# A minibinder for a bacterial HTH arsR-type domain-containing protein

Our target is an HTH arsR-type domain-containing protein from bacteria.

Target sequence: MKTSASKNEIIKRELDQLFGEQNINIEIAAQCLKVMSHPARLRILCALRGGEQTVQNLEYYTGIKQSTLSQHLALLKSRGVLVSRRETTYSFYRFSNDQITQLFDLIKEVFCT

Starting binder: SEEDKVVEKIRKFLRSLGLEFLEEKLEEIREEVKGVEDPEIKRIAIKLAKAVLKKAKRNAGDKEKVISIFKIGYNLVQVIANM

This is the structural model for those sequences.
């Protein structure tokens, strides 16, 4: 059933457009490449490759100021690249799924080596 | 040619896993990369194809993941070749 729904359904719909049945895959791949092709966002994604991280840890690992870091994280989340969860006062970020992780690995291999 | 060499390595790898049904899409990539006029774009596309093979080999025990990596790589080549 594909109706307007919970927050999870909106996130899932964005992911289905990106990697669902892979019906519009070139357009989705182009959007991911565009979103990932920023030096700060690549550093954030590298830091997340080993597992989920708090915003504070991401600031430490990337050296990106928290205000700028928050803007990049919000963009990555809104485009379905990352998801977050809250635990008490901390927000953890991670890759939204394995297909996006695989896409990042390929981008990293091509553009960072 | 270098694109032909990497495509043949990918073809042999796909055949070793029983994934011959992907060879038509692989051939589309070969023709598209061959037609790229900008030598830097062609180099990037070839480098991407090598990265796909490397990552797929690391995951050879999981055919569904190999298919996913190939599909992702296919779509990225389409984006890069049309830049």
């Amino acid at each position: 059933m594909k109706t307007s729904a919970s927050k999870n359904e909106i996130i899932k719909r964005e992911l289905d457009q990106l990697f669902g049945e892979q019906n519009i895959n070139i357009e989705i791949a182009a959007q991911c490449l565009k979103v990932m092709s920023h030096p700060a966002r690549l550093r954030i994604l590298c830091a997340l490759r080993g597992g989920e991280q708090t915003v504070q840890n991401l600031e430490y690992y990337t050296g990106i100021k928290q205000s700028t870091l928050s803007q990049h994280l919000a963009l990555l989340k809104s485009r379905g690249v990352l998801v977050s969860r809250r635990e008490t006062t901390y927000s953890f970020y991670r890759f939204s799924n394995d297909q996006i992780t695989q896409l990042f690995d390929l981008i990293k291999e091509v553009f960072c080596t | 040619s270098e694109e032909d060499k990497v495509v043949e390595k990918i073809r042999k790898f796909l055949r070793s896993l029983g994934l011959e049904f992907l060879e038509e899409k692989l051939e589309e990539i070969r023709e598209e990369v061959k037609g790229v006029e900008d030598p830097e774009i062609k180099r990037i596309a070839i480098k991407l194809a090598k990265a796909v093979l490397k990552k797929a080999k690391r995951n050879a025990g999981d055919k569904e993941k190999v298919i996913s990596i190939f599909k992702i790589g296919y779509n990225l080549v389409q984006v890069i070749a049309n830049m």

Every structure and outcome here is a computational prediction, not a laboratory measurement.

## Helices 3 and 4

We begin with L76F, in the binder's helix 4, where leucine rests against target L106. Predicted binding is weaker, so the starting design remains the incumbent. The variant cannot be placed reliably, but the ring may be too bulky here.

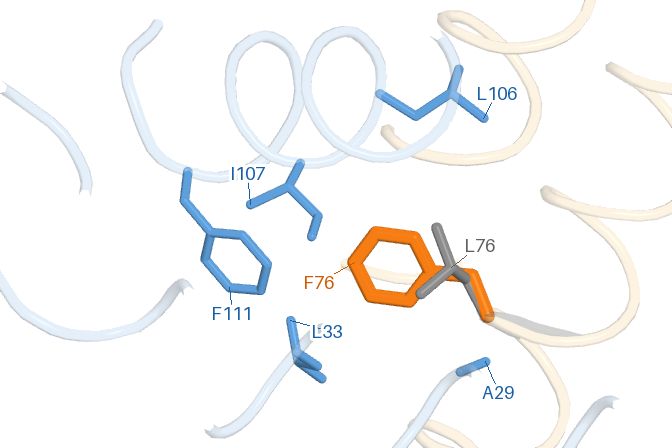
L76F overlaid on the earlier pose near target L33, L106 and F111, with the old side chain gray, the new one orange and target residues blue. Throughout, dashed lines are the polar contacts of just the one model drawn; the description keeps to bonds found in a majority of the models.

Next comes K47G+L48I+L76V. Binder K47 hydrogen-bonds to the backbone of target T113, while L48 and L76 touch target V110 and L106. This step is expected to reduce affinity, and we leave it behind. With no dependable structure, we can only suspect a lost bond or poorer packing.

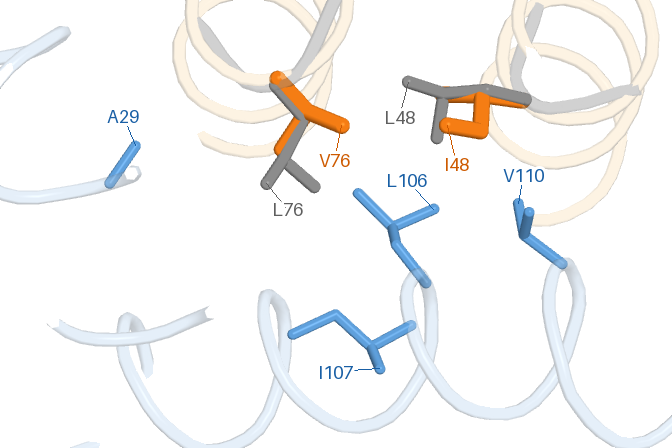
L48I+L76V overlaid on the earlier pose, near target L106, I107 and V110.

K65D reverses the charge of a lysine that forms a salt bridge with target D98 and touches target Q102. The variant is predicted to bind more weakly. Its placement is uncertain, though repulsion between the aspartate and target D98 would make sense.

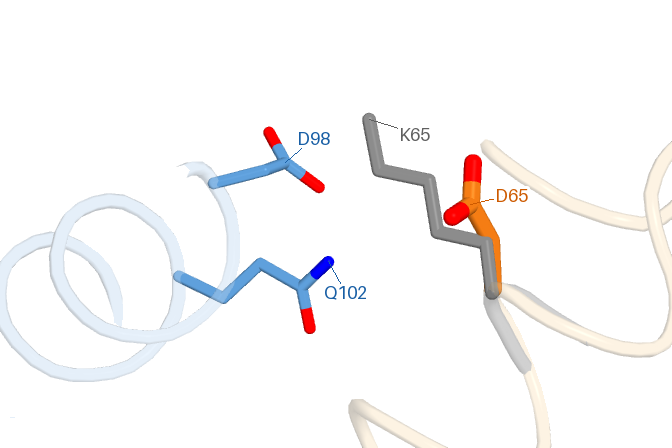
K65D overlaid on the earlier pose, beside target D98 and Q102.

Now take A45L, which enlarges a helix 3 residue with no consistent target contact. Predicted binding is stronger, and this becomes the incumbent. Leucine makes no consistent contact either, so the contacts don't explain the gain; an effect on the binder's own packing is possible.

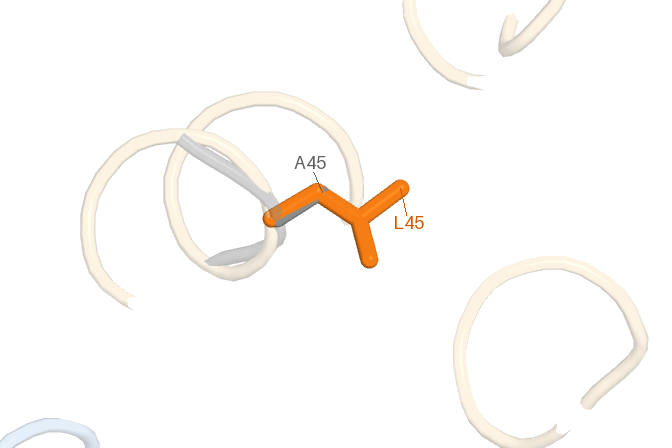
A45L, with the old binder overlaid on the new pose and no target residue close enough to draw.

## Helix 2 and its neighbors

In F21W+F70L+L76V, the binder's F21 starts against target L15, its F70 against target F19, and its L76 against target L103 and L106. The combination is predicted to be very harmful and is dropped. No trustworthy complex emerges, and we cannot separate the three changes in hydrophobic shape.

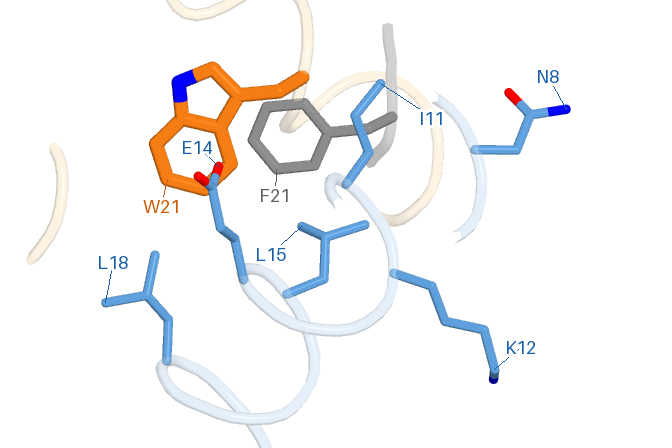
F21W among target I11, K12, L15 and L18.

F21L+L22V+L76M revisits two of those positions and adds binder L22, which touches target F19. Predicted binding is weaker than the incumbent's, and the geometry is unresolved. All three replacements are hydrophobic, which suggests that greasiness alone is not enough.

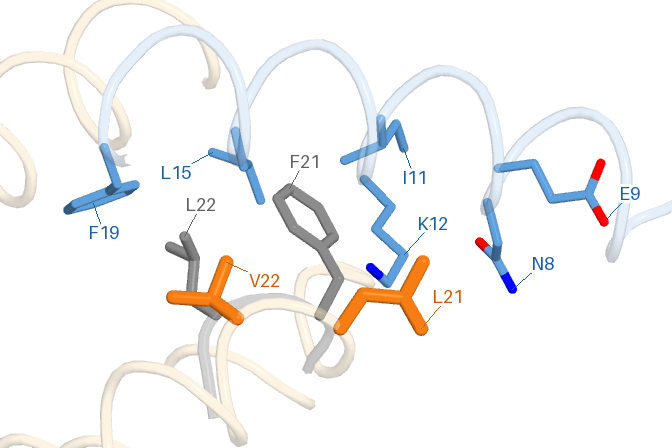
F21L+L22V near target I11, L15 and F19.

With K25A+F70A+N75D, we trim two side chains that touch target F19 and put a charge on one that touches target N25. This is expected to reduce affinity, so the incumbent stays. Lost packing around target F19 is plausible, but there is no reliable structure to check.

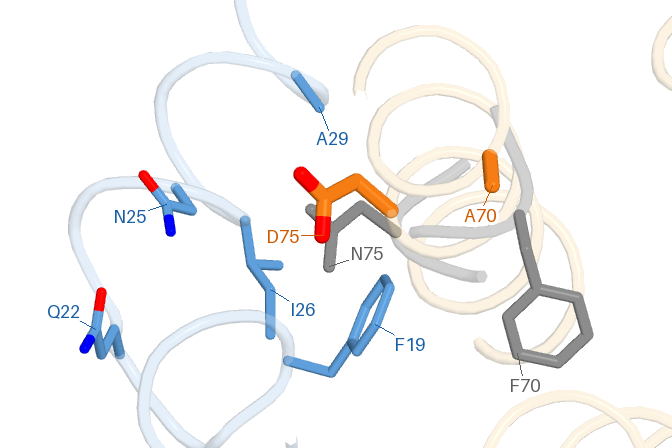
F70A+N75D beside target F19, N25 and I26.

F21D+A51L+V79M spans three helices. The phenylalanine meets target L15, the alanine target E109, and the valine target I26, A29 and A30. Predicted binding is much weaker, and the arrangement is unclear. A charge beside target L15 could be costly, as could crowding from either larger side chain.

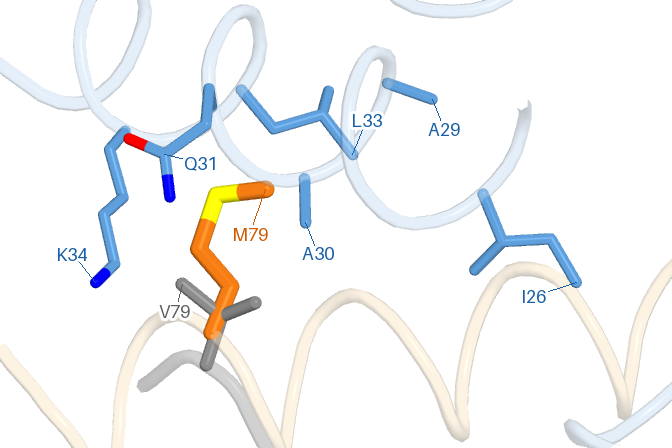
V79M near target I26, A29, A30 and L33.

Then we have K25L+E64K. Binder K25 lies against target F19, while binder E64 has no regular partner on the target. The variant is predicted to bind far more tightly and takes over as the incumbent.

The new leucine nestles against target N8, I11 and K12, and the new lysine lies along target L18 and F19. Binder E28 gains a hydrogen bond to target N8 and a salt bridge to target K12. Meanwhile, target F19 trades binder F70 and Y74 for binder I67. The target's first helix seems to settle into a better fit, though this step cannot divide the credit between the swaps.

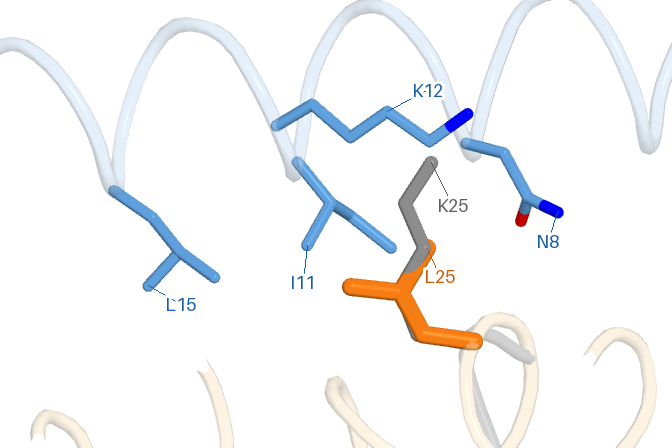
K25L near target N8, I11, K12 and L15, with the old binder overlaid on the new pose.

## The end of helix 3 and the tip of helix 4

Consider K55Q+A56M+Q78H. Binder K55 hydrogen-bonds to target Q102, forms a salt bridge with target D105 and touches target L106, while sitting near the target's positively charged R49. Binder A56 has no lasting target contact, and binder Q78 leans on target I26. The trio is expected to enhance affinity, and we carry it forward.

Binder Q55 keeps only the contact with target L106, the methionine stays off the target, and the histidine just grazes target I26. Binder K54 and I69 gain packing on target E109 and Q102, while binder N75 and L76 lose target N25 and L103. Relief of repulsion from target R49 may outweigh the lost bonds, but no swap is isolated here.

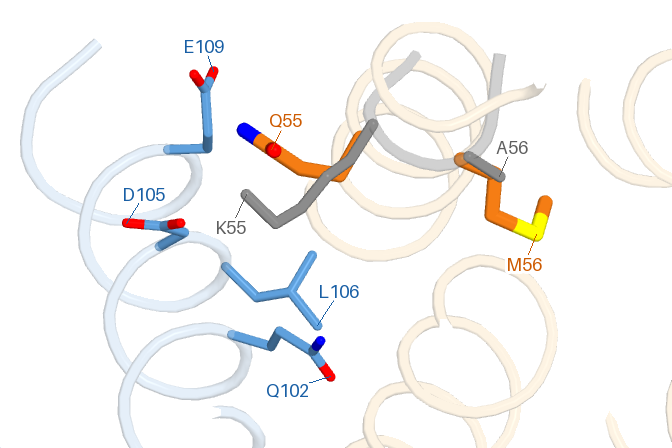
K55Q+A56M with target Q102, D105, L106 and E109.

## Helices 2 and 4 against the target's N-terminal region

F21Q replaces a ring that now sits on target I11. On its own, this swap is predicted to be very harmful, and we discard it. Glutamine finds no stable contact, binder E24 loses its packing on target K7, and binder L25 slips off target N8 and I11. The ring probably steadies this whole patch.

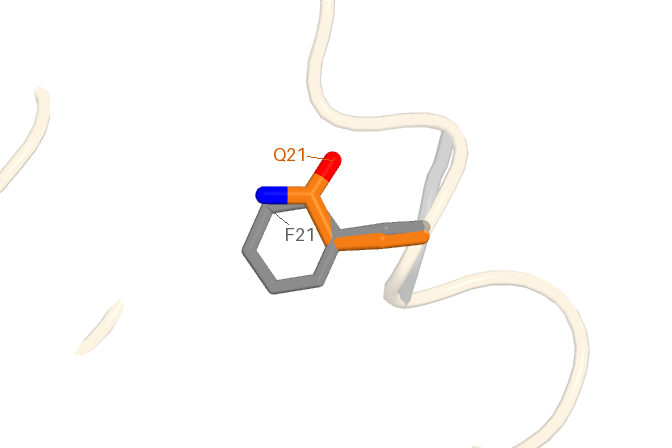
F21Q, with the old binder overlaid on the new pose and no target residue within drawing range.

One turn along, L25G removes the side chain lying against target N8, I11 and K12. Predicted binding is far weaker, so leucine stays. Glycine holds no contact, and binder F21, E24 and E28 each lose an interaction. Missing hydrophobic surface and glycine's tendency to loosen helices could both contribute.

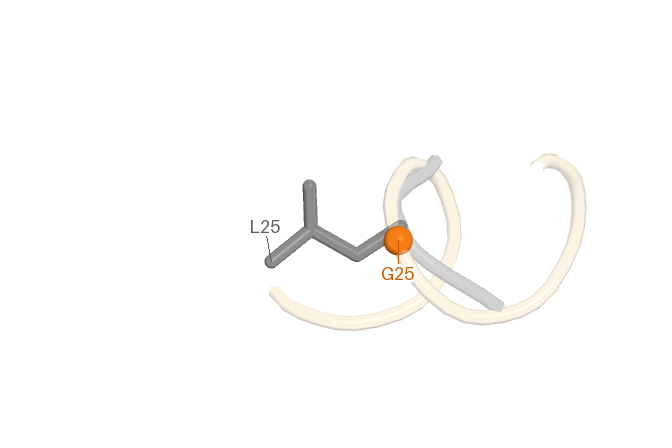
L25G, with the old binder overlaid on the new pose and no target residue near enough to show.

What about H78E, where histidine only brushes target I26? The swap is predicted to be harmless, with about the same affinity, and the incumbent keeps its histidine. Glutamate does rest against target I26, so that contact seems to count for little.

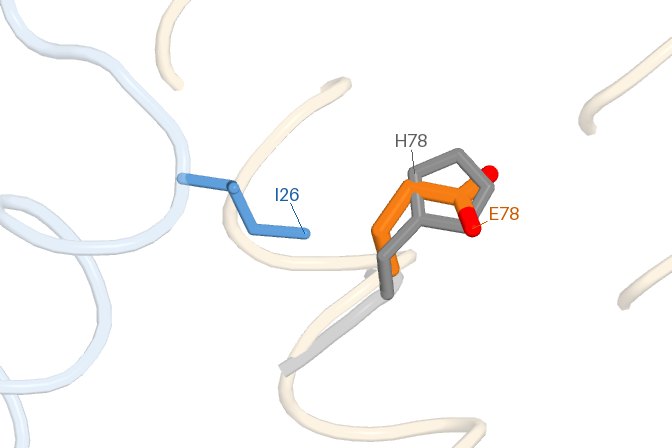
H78E beside target I26.

K71L changes a lysine that lies across target L15 and F19 and hydrogen-bonds to target N23 and the backbone of target I24. The variant is predicted to bind much more weakly. Of those partners, leucine retains only L15. Lysine apparently does two jobs, packing with its carbon chain and bonding with its amino tip, and leucine has no such tip.

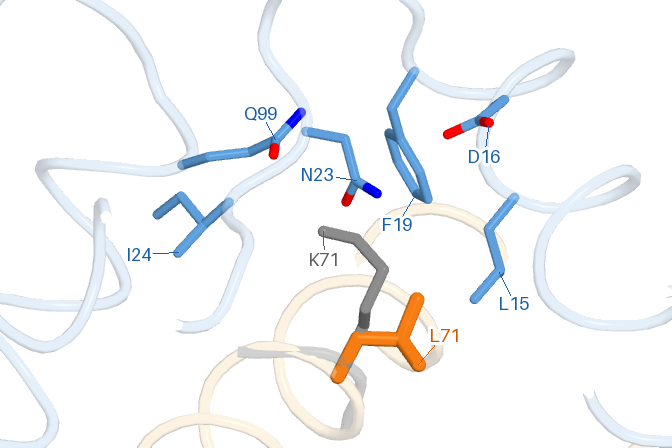
K71L among target L15, F19, N23 and I24.

In F21S+E24D+G73S, we alter the ring on target I11, a glutamate that forms a salt bridge with target K7, and a glycine that skims target L106. This is expected to reduce affinity sharply, and the incumbent stands. The complex is too uncertain to read. Losing the ring would fit what we see with F21Q, though the other swaps may contribute.

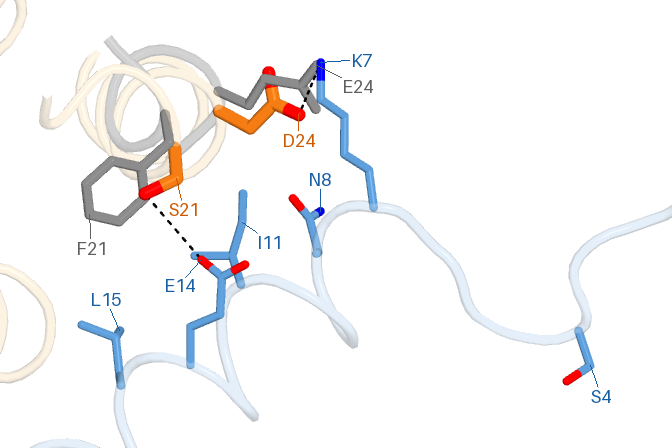
F21S+E24D near target K7, N8, I11 and L15.

E24W+Y74Q replaces that same partner of target K7, along with a tyrosine that touches and hydrogen-bonds to target K12. Predicted binding is much weaker, and neither swap is kept. Neither newcomer holds on to the target. Binder E28 also loses its salt bridge to target K12, and binder L25 and K71 lose some packing. The polar links to the two target lysines likely help position their helix.

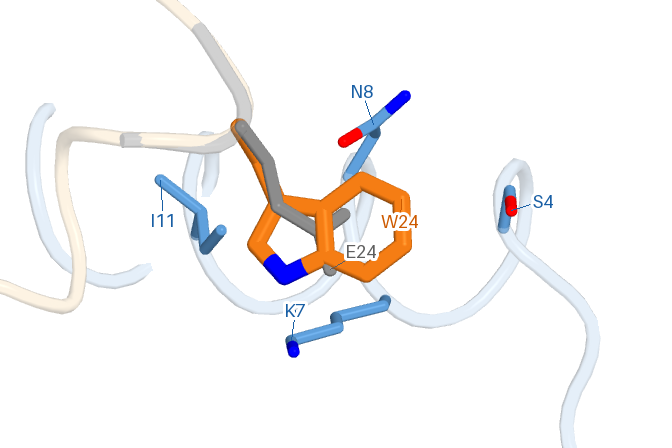
E24W with target S4, K7, N8 and I11.

## The whole interface

Our best design carries K25L+A45L+K55Q+A56M+E64K+Q78H. It is predicted to bind far more tightly than the start, through a confidently modelled interface.

Final binder: SEEDKVVEKIRKFLRSLGLEFLEELLEEIREEVKGVEDPEIKRILIKLAKAVLKQMKRNAGDKKKVISIFKIGYNLVHVIANM

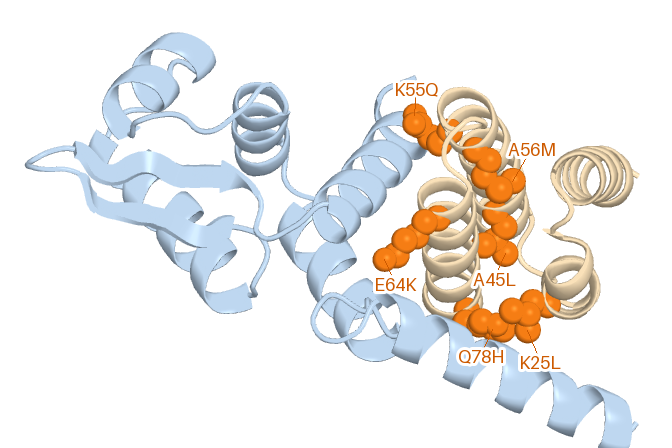
The final complex, with the target pale blue, the binder pale orange and side chains that differ from the start as orange spheres.

So what does this target want? On the binder's helix 2, the predictions favor hydrophobic F21 and L25 against target I11, flanked by acidic E24 and E28 facing target K7 and K12. On helix 4, they favor a long side chain that donates hydrogen bonds at position 71. The best model also has binder Y74 bonding to target K12, and binder K64 and I67 covering target F19.

Around target L106 and V110, that model uses the binder's aliphatic L48, V52, I72 and L76. Leucine is favored at binder position 45, and neutral Q55 belongs to a favorable combination. Position 78 accepts either histidine or glutamate.

The predictions argue against a polar residue at binder position 21, glycine at 25, aspartate at 65, leucine at 71 and phenylalanine at 76, and against giving up E24 and Y74 together.